# Editing a minibinder against maltose O-acetyltransferase

Let's begin with the surface our binder covers. On this bacterial maltose O-acetyltransferase, it is mostly a helical stretch near the start of the chain, where hydrophobic side chains mingle with arginines and lysines, together with a neighbouring loop. The binder has 66 residues and lays two helices against it.

Here is the target: MIVYVRNNIRNLIVKCRKIWLKKIYGMNIDESSVISFSAFLDKTNPKGINIGSHSYVSNSAMILTHDYINQKHKSTYIGNNCFIGSNAMILPGVTVGDGSIVAAGAIVVKDVPSRCLVAGNPAKIKKTNINTTVHGRYK

And here is the starting binder: SELNQTKEMIKHLKKEIDEVEKLEDQYKDSDDDEKKDILKFPRKMFKEALKQLKKLKKQVEKEEKN

Predicted complex (target, then binder):
């Protein structure tokens, strides 16, 4: 019962937050994708946030769109059917290809090809030709 | 644990409420009526959710002591 009530409250907050991020900040987030409440989406350049369909951005994951060192705005892309693991960091200007999984804690410094599992800091390809479904779940 | 997850939700929700209130202040004299209306709903909804999460936290604390 407590878990059910907590989960229902969380789902409502997440849905409201996604609408708020899209309408106030202009982030490009497909309505079918889920952004966890504690995920950090860079508000310095919010229009650089691009998240495709049926993807999942986990708790404390960071999607960055502003290169502070070079003081540049860069567009960052998360494809369709992707999973961005907890505490992962997607650096500015990176494209994560469709059907890819970014493991928890990964620091993604360059583009991730489609249908790949990447992990580590800096992230490296660990598996290729993976199959994912809705929200980046393994088949 | 259930208590830790509830505490984390409360922590993040408080931050979100603070941000919404700052944006409401930013837009209060604005002509952008759509953004002003959009901001009213999340503030009220998030504050009600915070109240419910605080009640749930107390319930979880009571059950973990038993």
């Amino acid at each position: 019962m407590i878990v059910y009530v907590r989960n229902n409250i969380r789902n409502l907050i997440v849905k409201c937050r996604k609408i708020w991020l899209k309408k106030i900040y202009g982030m490009n987030i497909d309505e079918s994708s889920v952004i966890s409440f504690s995920a950090f989406l860079d508000k310095t350049n919010p229009k650089g946030i691009n998240i495709g369909s049926h993807s999942y951005v986990s708790n404390s994951a960071m999607i960055l769109t502003h290169d502070y060192i070079n003081q540049k705005h860069k567009s960052t892309y998360i494809g369709n059917n992707c999973f961005i693991g907890s505490n992962a960091m997607i650096l500015p200007g990176v494209t994560v290809g469709d059907g890819s999984i970014v493991a928890a804690g990964a620091i993604v410094v360059k583009d991730v090809p489609s249908r790949c599992l990447v992990a580590g800091n800096p992230a490296k390809i660990k598996k290729t030709n993976i199959n994912t479904t809705v929200h980046g779940r393994y088949k | 644990s259930e208590l830790n997850q509830t505490k984390e939700m409360i922590k993040h929700l408080k931050k979100e409420i603070d941000e919404v209130e700052k944006l409401e202040d930013q837009y209060k004299d604005s002509d952008d009526d759509e953004k002003k209306d959009i901001l009213k709903f999340p503030r009220k909804m998030f504050k009600e959710a915070l109240k419910q999460l605080k009640k749930l936290k107390k319930q979880v604390e009571k059950e973990e002591k038993n």

Every structure and outcome here is computed rather than measured, with each effect drawn from comparing how predicted interfaces score. Each variant is built on the current lead, the best design so far, and judged against it.

## H12L

We start on the binder's first helix with H12L, which is predicted to be neutral. The histidine rests against F37 and S38 in the target's loop, and leucine does the same. That contact apparently has no special need for histidine's polar ring. The starting design remains the current lead.

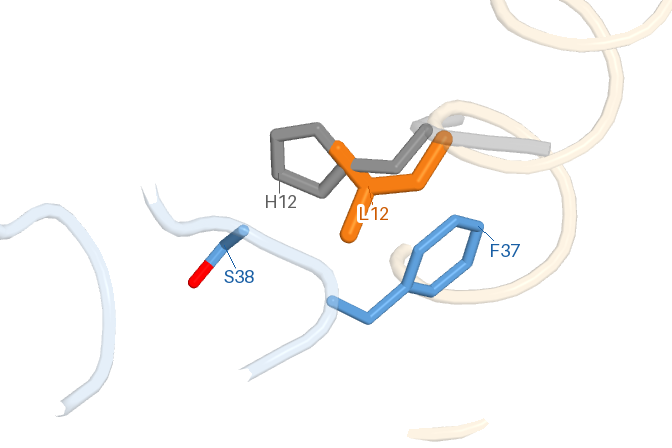
Binder edit H12L beside target F37 and S38, with the old side chain in gray, the new one in orange and target residues in blue. The close-ups each come from a single predicted structure, whose polar contacts are dashed; the text goes by what most predictions agree on, which may be fewer bonds.

## E19Y+K35I

E19Y+K35I scores far below the current lead. Binder E19 normally lies against target W20, hydrogen-bonds to Y25 and forms a salt bridge with K43, while binder K35 touches target I24. The variant cannot be placed reliably, so we have no new contacts to read. Losing the carboxylate may matter, but the two edits are not separated.

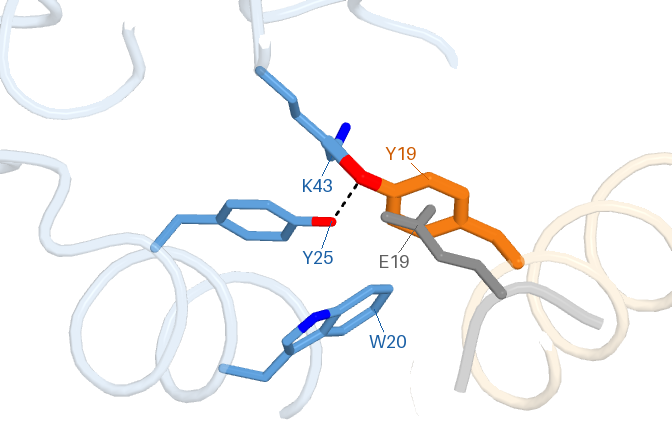
Binder edit E19Y with target W20, Y25 and K43.

## E19Y+Q59V

Now take E19Y+Q59V, which is predicted to destabilize the complex. The tyrosine only grazes target W20 and gives up glutamate's polar bonds. Binder V59 reaches target I2, where glutamine had no steady contact, while binder K35 loses target I24. Both variants containing E19Y fall behind, which suggests that glutamate suits this spot better.

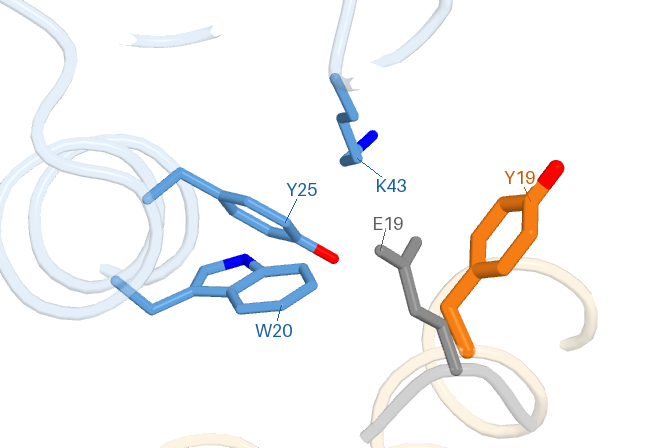
Target W20, Y25 and K43 around binder edit E19Y.

## L53R+L56K

On the second helix, L53R+L56K is predicted to diminish binding sharply. Binder L53 sits against target I9, and binder L56 against target I2 and R6. With both replaced, no dependable arrangement emerges. A likely reason is that positive charges are costly to bury against isoleucines, especially near an arginine.

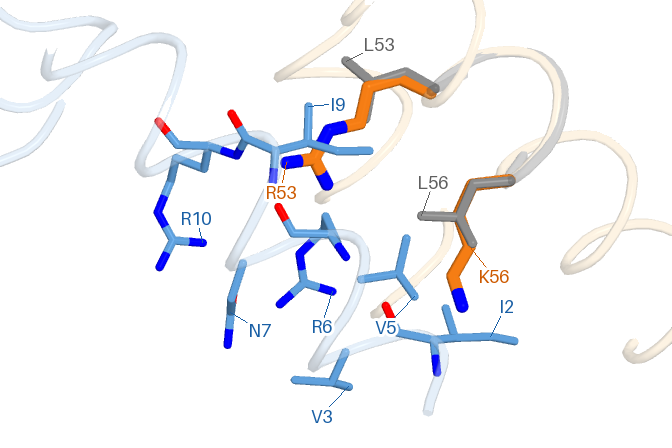
Binder edits L53R+L56K laid onto the earlier design's pose, with target residues including I2, R6, I9 and R10.

## V60A

V60A scores about level with the current lead and is not kept. Valine packs against target I2, whereas the shorter alanine hardly reaches it. This contact, at the end of the interface, seems to contribute little.

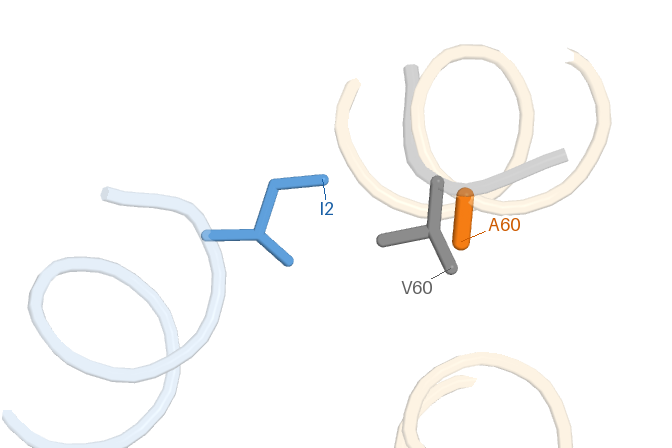
Binder edit V60A next to target I2.

## L13F+I38V

L13F+I38V is predicted to be deleterious. Binder L13 nestles against target I13 and F37, and binder I38 meets target K23 and I24. One side chain grows, the other shrinks, and the binder's position becomes uncertain. Both remain hydrophobic, so shape may be the issue, though we cannot say at which site.

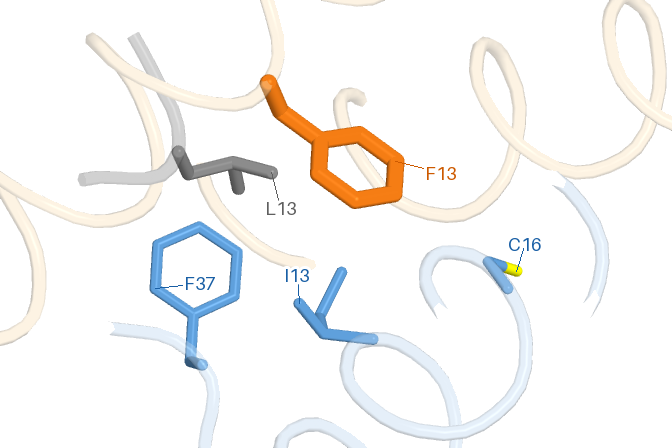
Binder edit L13F among target I13, C16 and F37.

## H12Y

H12Y leaves the score essentially unchanged. Like histidine, tyrosine lies against target F37 and S38. Nearby, binder M9 gains contact with target F37 as binder E16 loses it. Position 12 looks tolerant of quite different side chains, and the current lead stays as it is.

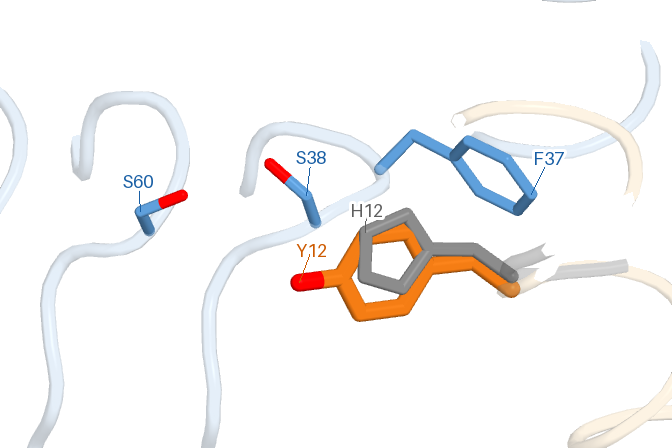
Binder edit H12Y with target F37, S38 and S60.

## Q5W+M9Q

Next comes Q5W+M9Q, which scores below the current lead. Binder Q5 touches and hydrogen-bonds to target R6, while binder M9 lies along target R6 and R10. The prediction offers no trustworthy placement for the variant. The cost could come from losing that hydrogen bond, from tryptophan's bulk, or from removing methionine's nonpolar surface beside the arginines.

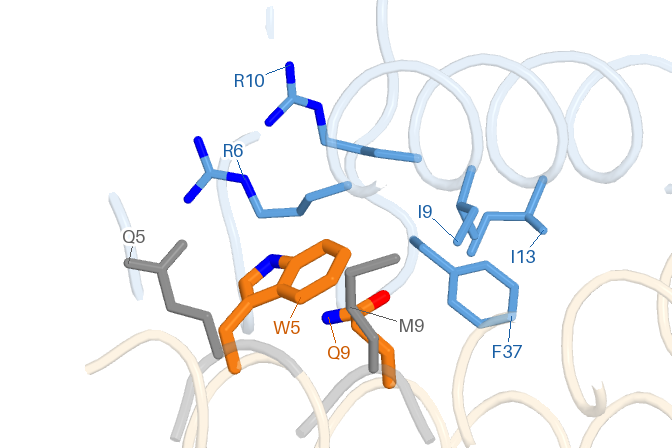
Binder edits Q5W+M9Q with target R6, I9, R10, I13 and F37.

## E19V+F46V

E19V+F46V is predicted to destabilize the complex severely. Valine cannot reproduce the polar bonds from binder E19 to target Y25 and K43, and it is much smaller than binder F46, which covers target I13 and C16. Either loss could matter, but the modelled pose is too uncertain to tell us more.

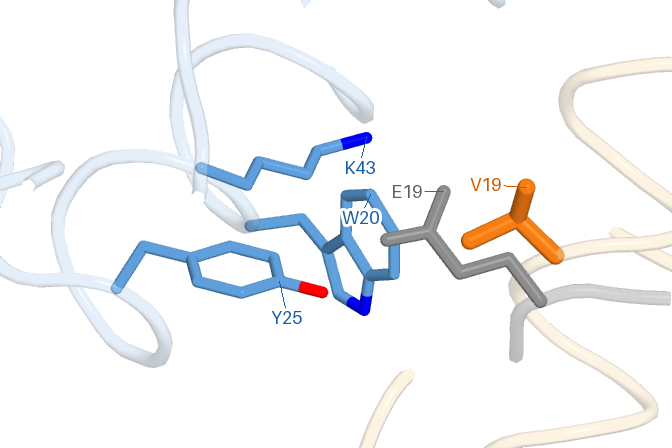
Binder edit E19V laid onto the earlier design's pose, beside target W20, Y25 and K43.

## L23N

L23N is predicted to stabilize the complex. The binder's leucine leans on target W20 and Y25. Asparagine keeps the contact with W20 and offers Y25 a hydrogen bond, and binder E16 gains a hydrogen bond to target W20. Remember that these aromatic side chains carry polar groups, an indole NH and a hydroxyl. Giving them partners plausibly explains the gain. L23N is carried forward in the current lead.

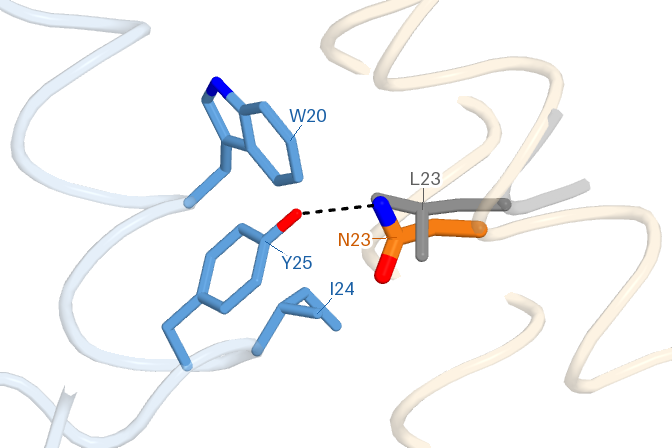
Binder edit L23N with target W20, I24 and Y25.

## L53K

L53K is predicted to be strongly deleterious. Leucine packs against target I9, and with lysine there the binder finds no convincing position. Here the edit stands alone, so we have firmer grounds than with L53R+L56K to infer that this site needs a hydrophobic side chain.

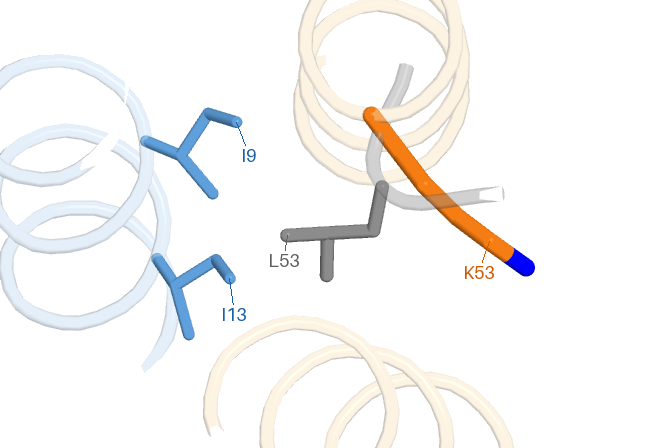
Binder edit L53K near target I9 and I13.

## Q5E+H12L

Q5E+H12L is predicted to boost binding. Binder E5 stays against target R6, and a salt bridge replaces glutamine's hydrogen bond. Binder L12 keeps the contacts with target F37 and S38, while binder M9 loses touch with target I9.

The charge pair is an appealing explanation, since H12L alone is neutral. That comparison uses an earlier design, however, and Q5E is never tested by itself. Both edits join L23N in the current lead.

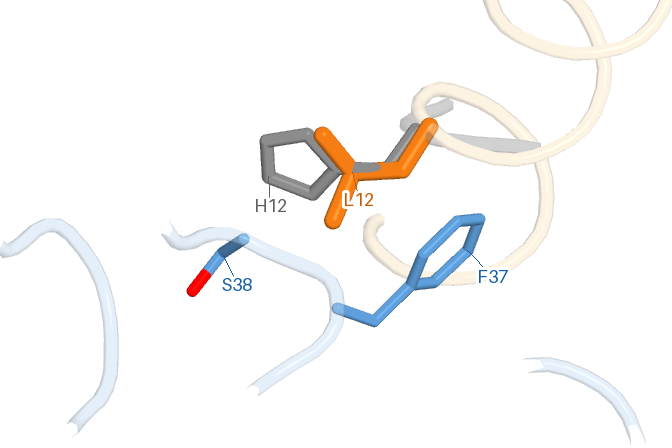
Target F37 and S38 alongside binder edit H12L.

## L13W

With L13W, the design scores far below the current lead. Leucine fits against target I13 and F37, whereas the tryptophan variant has no reliable docking. Taken with the earlier variant containing L13F, this suggests there is too little room here for an aromatic ring.

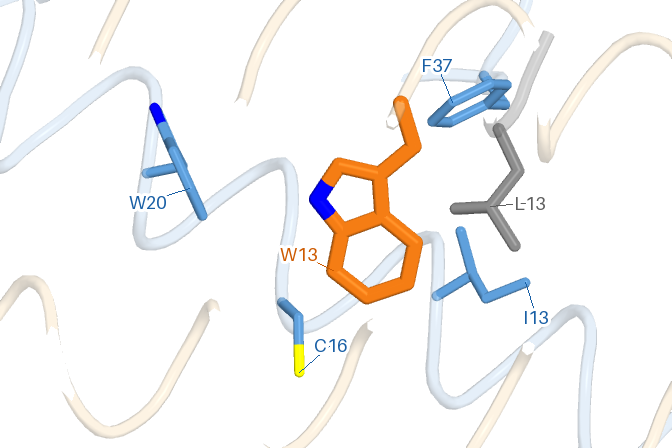
Binder edit L13W among target I13, C16, W20 and F37.

## E16I+I38V

E16I+I38V is predicted to diminish binding greatly. Binder E16 touches target R17, W20 and F37, with a salt bridge to R17 and a hydrogen bond to W20. Isoleucine retains only F37. Binder L13 also loses target F37, and binder L39 and F46 lose target W20.

New contacts from binder M9 to target F37 and from binder E19 to target K43 do not compensate. Because binder V38 still meets target K23 and I24, suspicion falls on E16I, although the edit is not isolated.

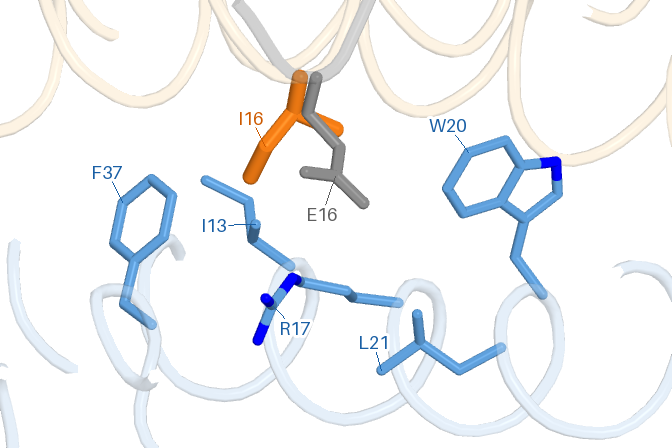
Binder edit E16I with target I13, R17, W20, L21 and F37.

## V20Y+N23F

V20Y+N23F is predicted to be highly deleterious. Tyrosine touches target W20, as valine does. Phenylalanine lies against target W20 and I24 but cannot make asparagine's hydrogen bond to Y25. Binder E16 and E19 both lose contact with target W20, even as E19 gains a salt bridge to target K43. The added rings may be crowding out the tryptophan's polar neighbours.

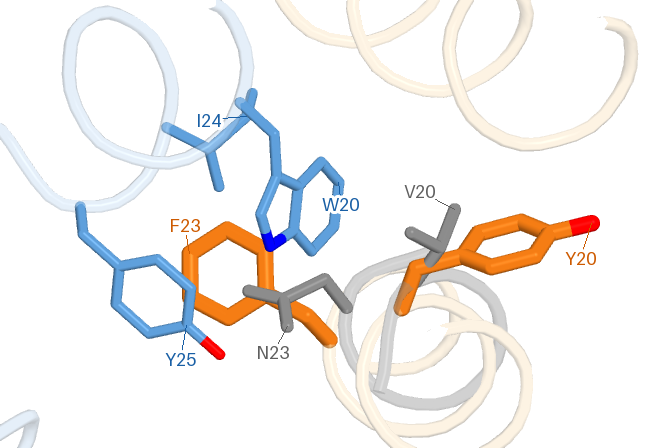
Binder edits V20Y+N23F beside target W20, I24 and Y25.

## E19W+F46Y

E19W+F46Y scores a long way below the current lead. In that lead, binder E19 touches target W20 and hydrogen-bonds to Y25, and binder F46 is surrounded by target I13, C16, R17 and W20. Where the variant sits is unresolved. A buried hydroxyl at position 46 could be costly, as could replacing the glutamate with a large ring.

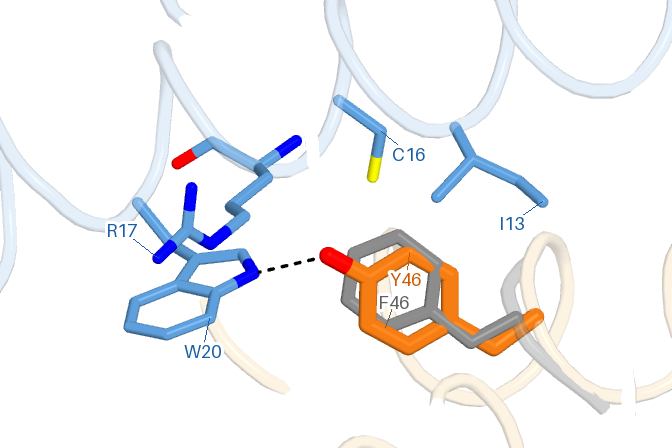
Binder edit F46Y among target I13, C16, R17 and W20.

## P42V+A49Y

P42V+A49Y is predicted to stabilize the complex greatly. Valine keeps proline's contact with target W20 and adds C16. Tyrosine keeps alanine's contact with target I13 and extends to target L12. Binder L56 also gains target V5, while binder F41 loses target C16 and binder M45 loses target L12.

The new side chains may fill this hydrophobic face better, and removing a proline may steady the binder's helix. The credit belongs to the pair, and both edits enter the current lead.

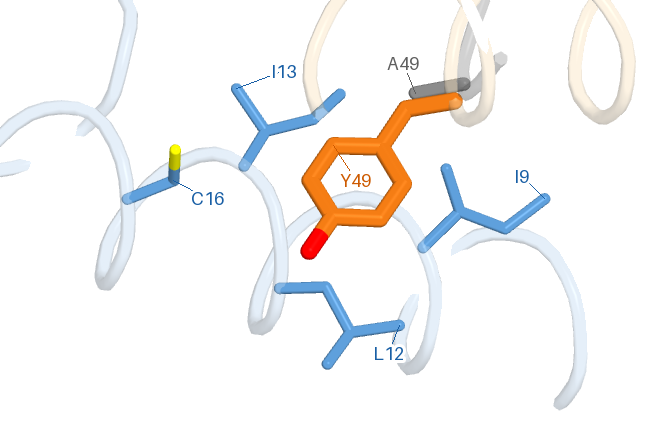
Binder edit A49Y with target I9, L12, I13 and C16.

## K11R+I38T

K11R+I38T is predicted to be neutral. Neither lysine nor arginine at binder position 11 makes steady contact with the target, and threonine preserves isoleucine's contacts with target K23 and I24. Notice that binder E5 loses its salt bridge to target R6 with little net effect, so we should not overrate that bridge. Neither edit is kept.

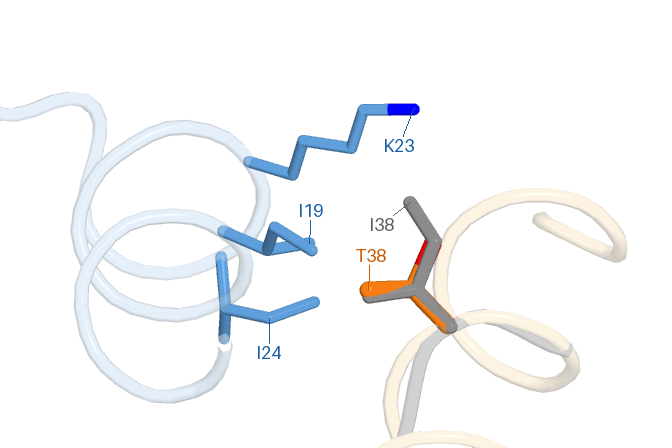
Binder edit I38T beside target I19, K23 and I24.

## Q5E+H12L+L23N+P42V+A49Y

The best design overall carries Q5E+H12L+L23N+P42V+A49Y. It scores far above the starting binder, and its interface is predicted with confidence.

Here is its sequence: SELNETKEMIKLLKKEIDEVEKNEDQYKDSDDDEKKDILKFVRKMFKEYLKQLKKLKKQVEKEEKN

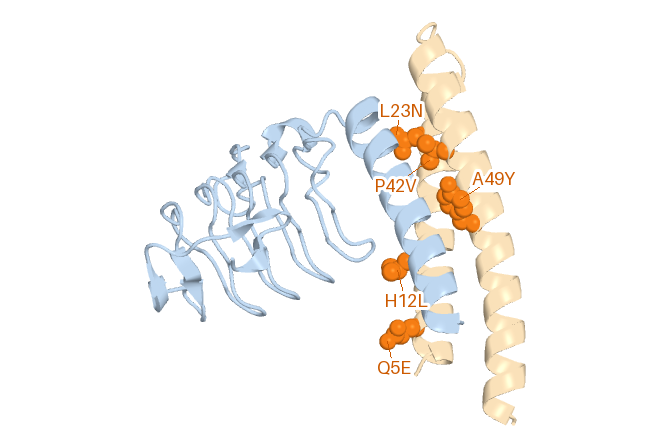
The whole final complex, with the target in pale blue, the binder in pale orange and the side chains that differ from the start as orange spheres.

So what does this target want from a binder? Along target I9, L12, I13, C16 and W20, the predictions favor well-fitted hydrophobic packing: leucine at binder positions 13 and 53, and V42 together with Y49. They also appear to favor keeping binder F46, although it is only ever changed alongside E19.

Around target R17, W20, Y25 and K43, they favor polar partners. Asparagine at binder position 23 has direct support, while the case for glutamates at 16 and 19 rests on paired edits. Glutamate at binder position 5 is a reasonable match for target R6. There is more freedom at binder position 12, which accepts histidine, leucine or tyrosine, at 60, which accepts alanine, and apparently at 38, where threonine is tolerated.

Finally, the predictions argue against a positive charge at binder position 53, aromatic bulk at 13 or at 20 and 23 together, and trading the glutamates at 16 and 19 for hydrophobic or aromatic side chains.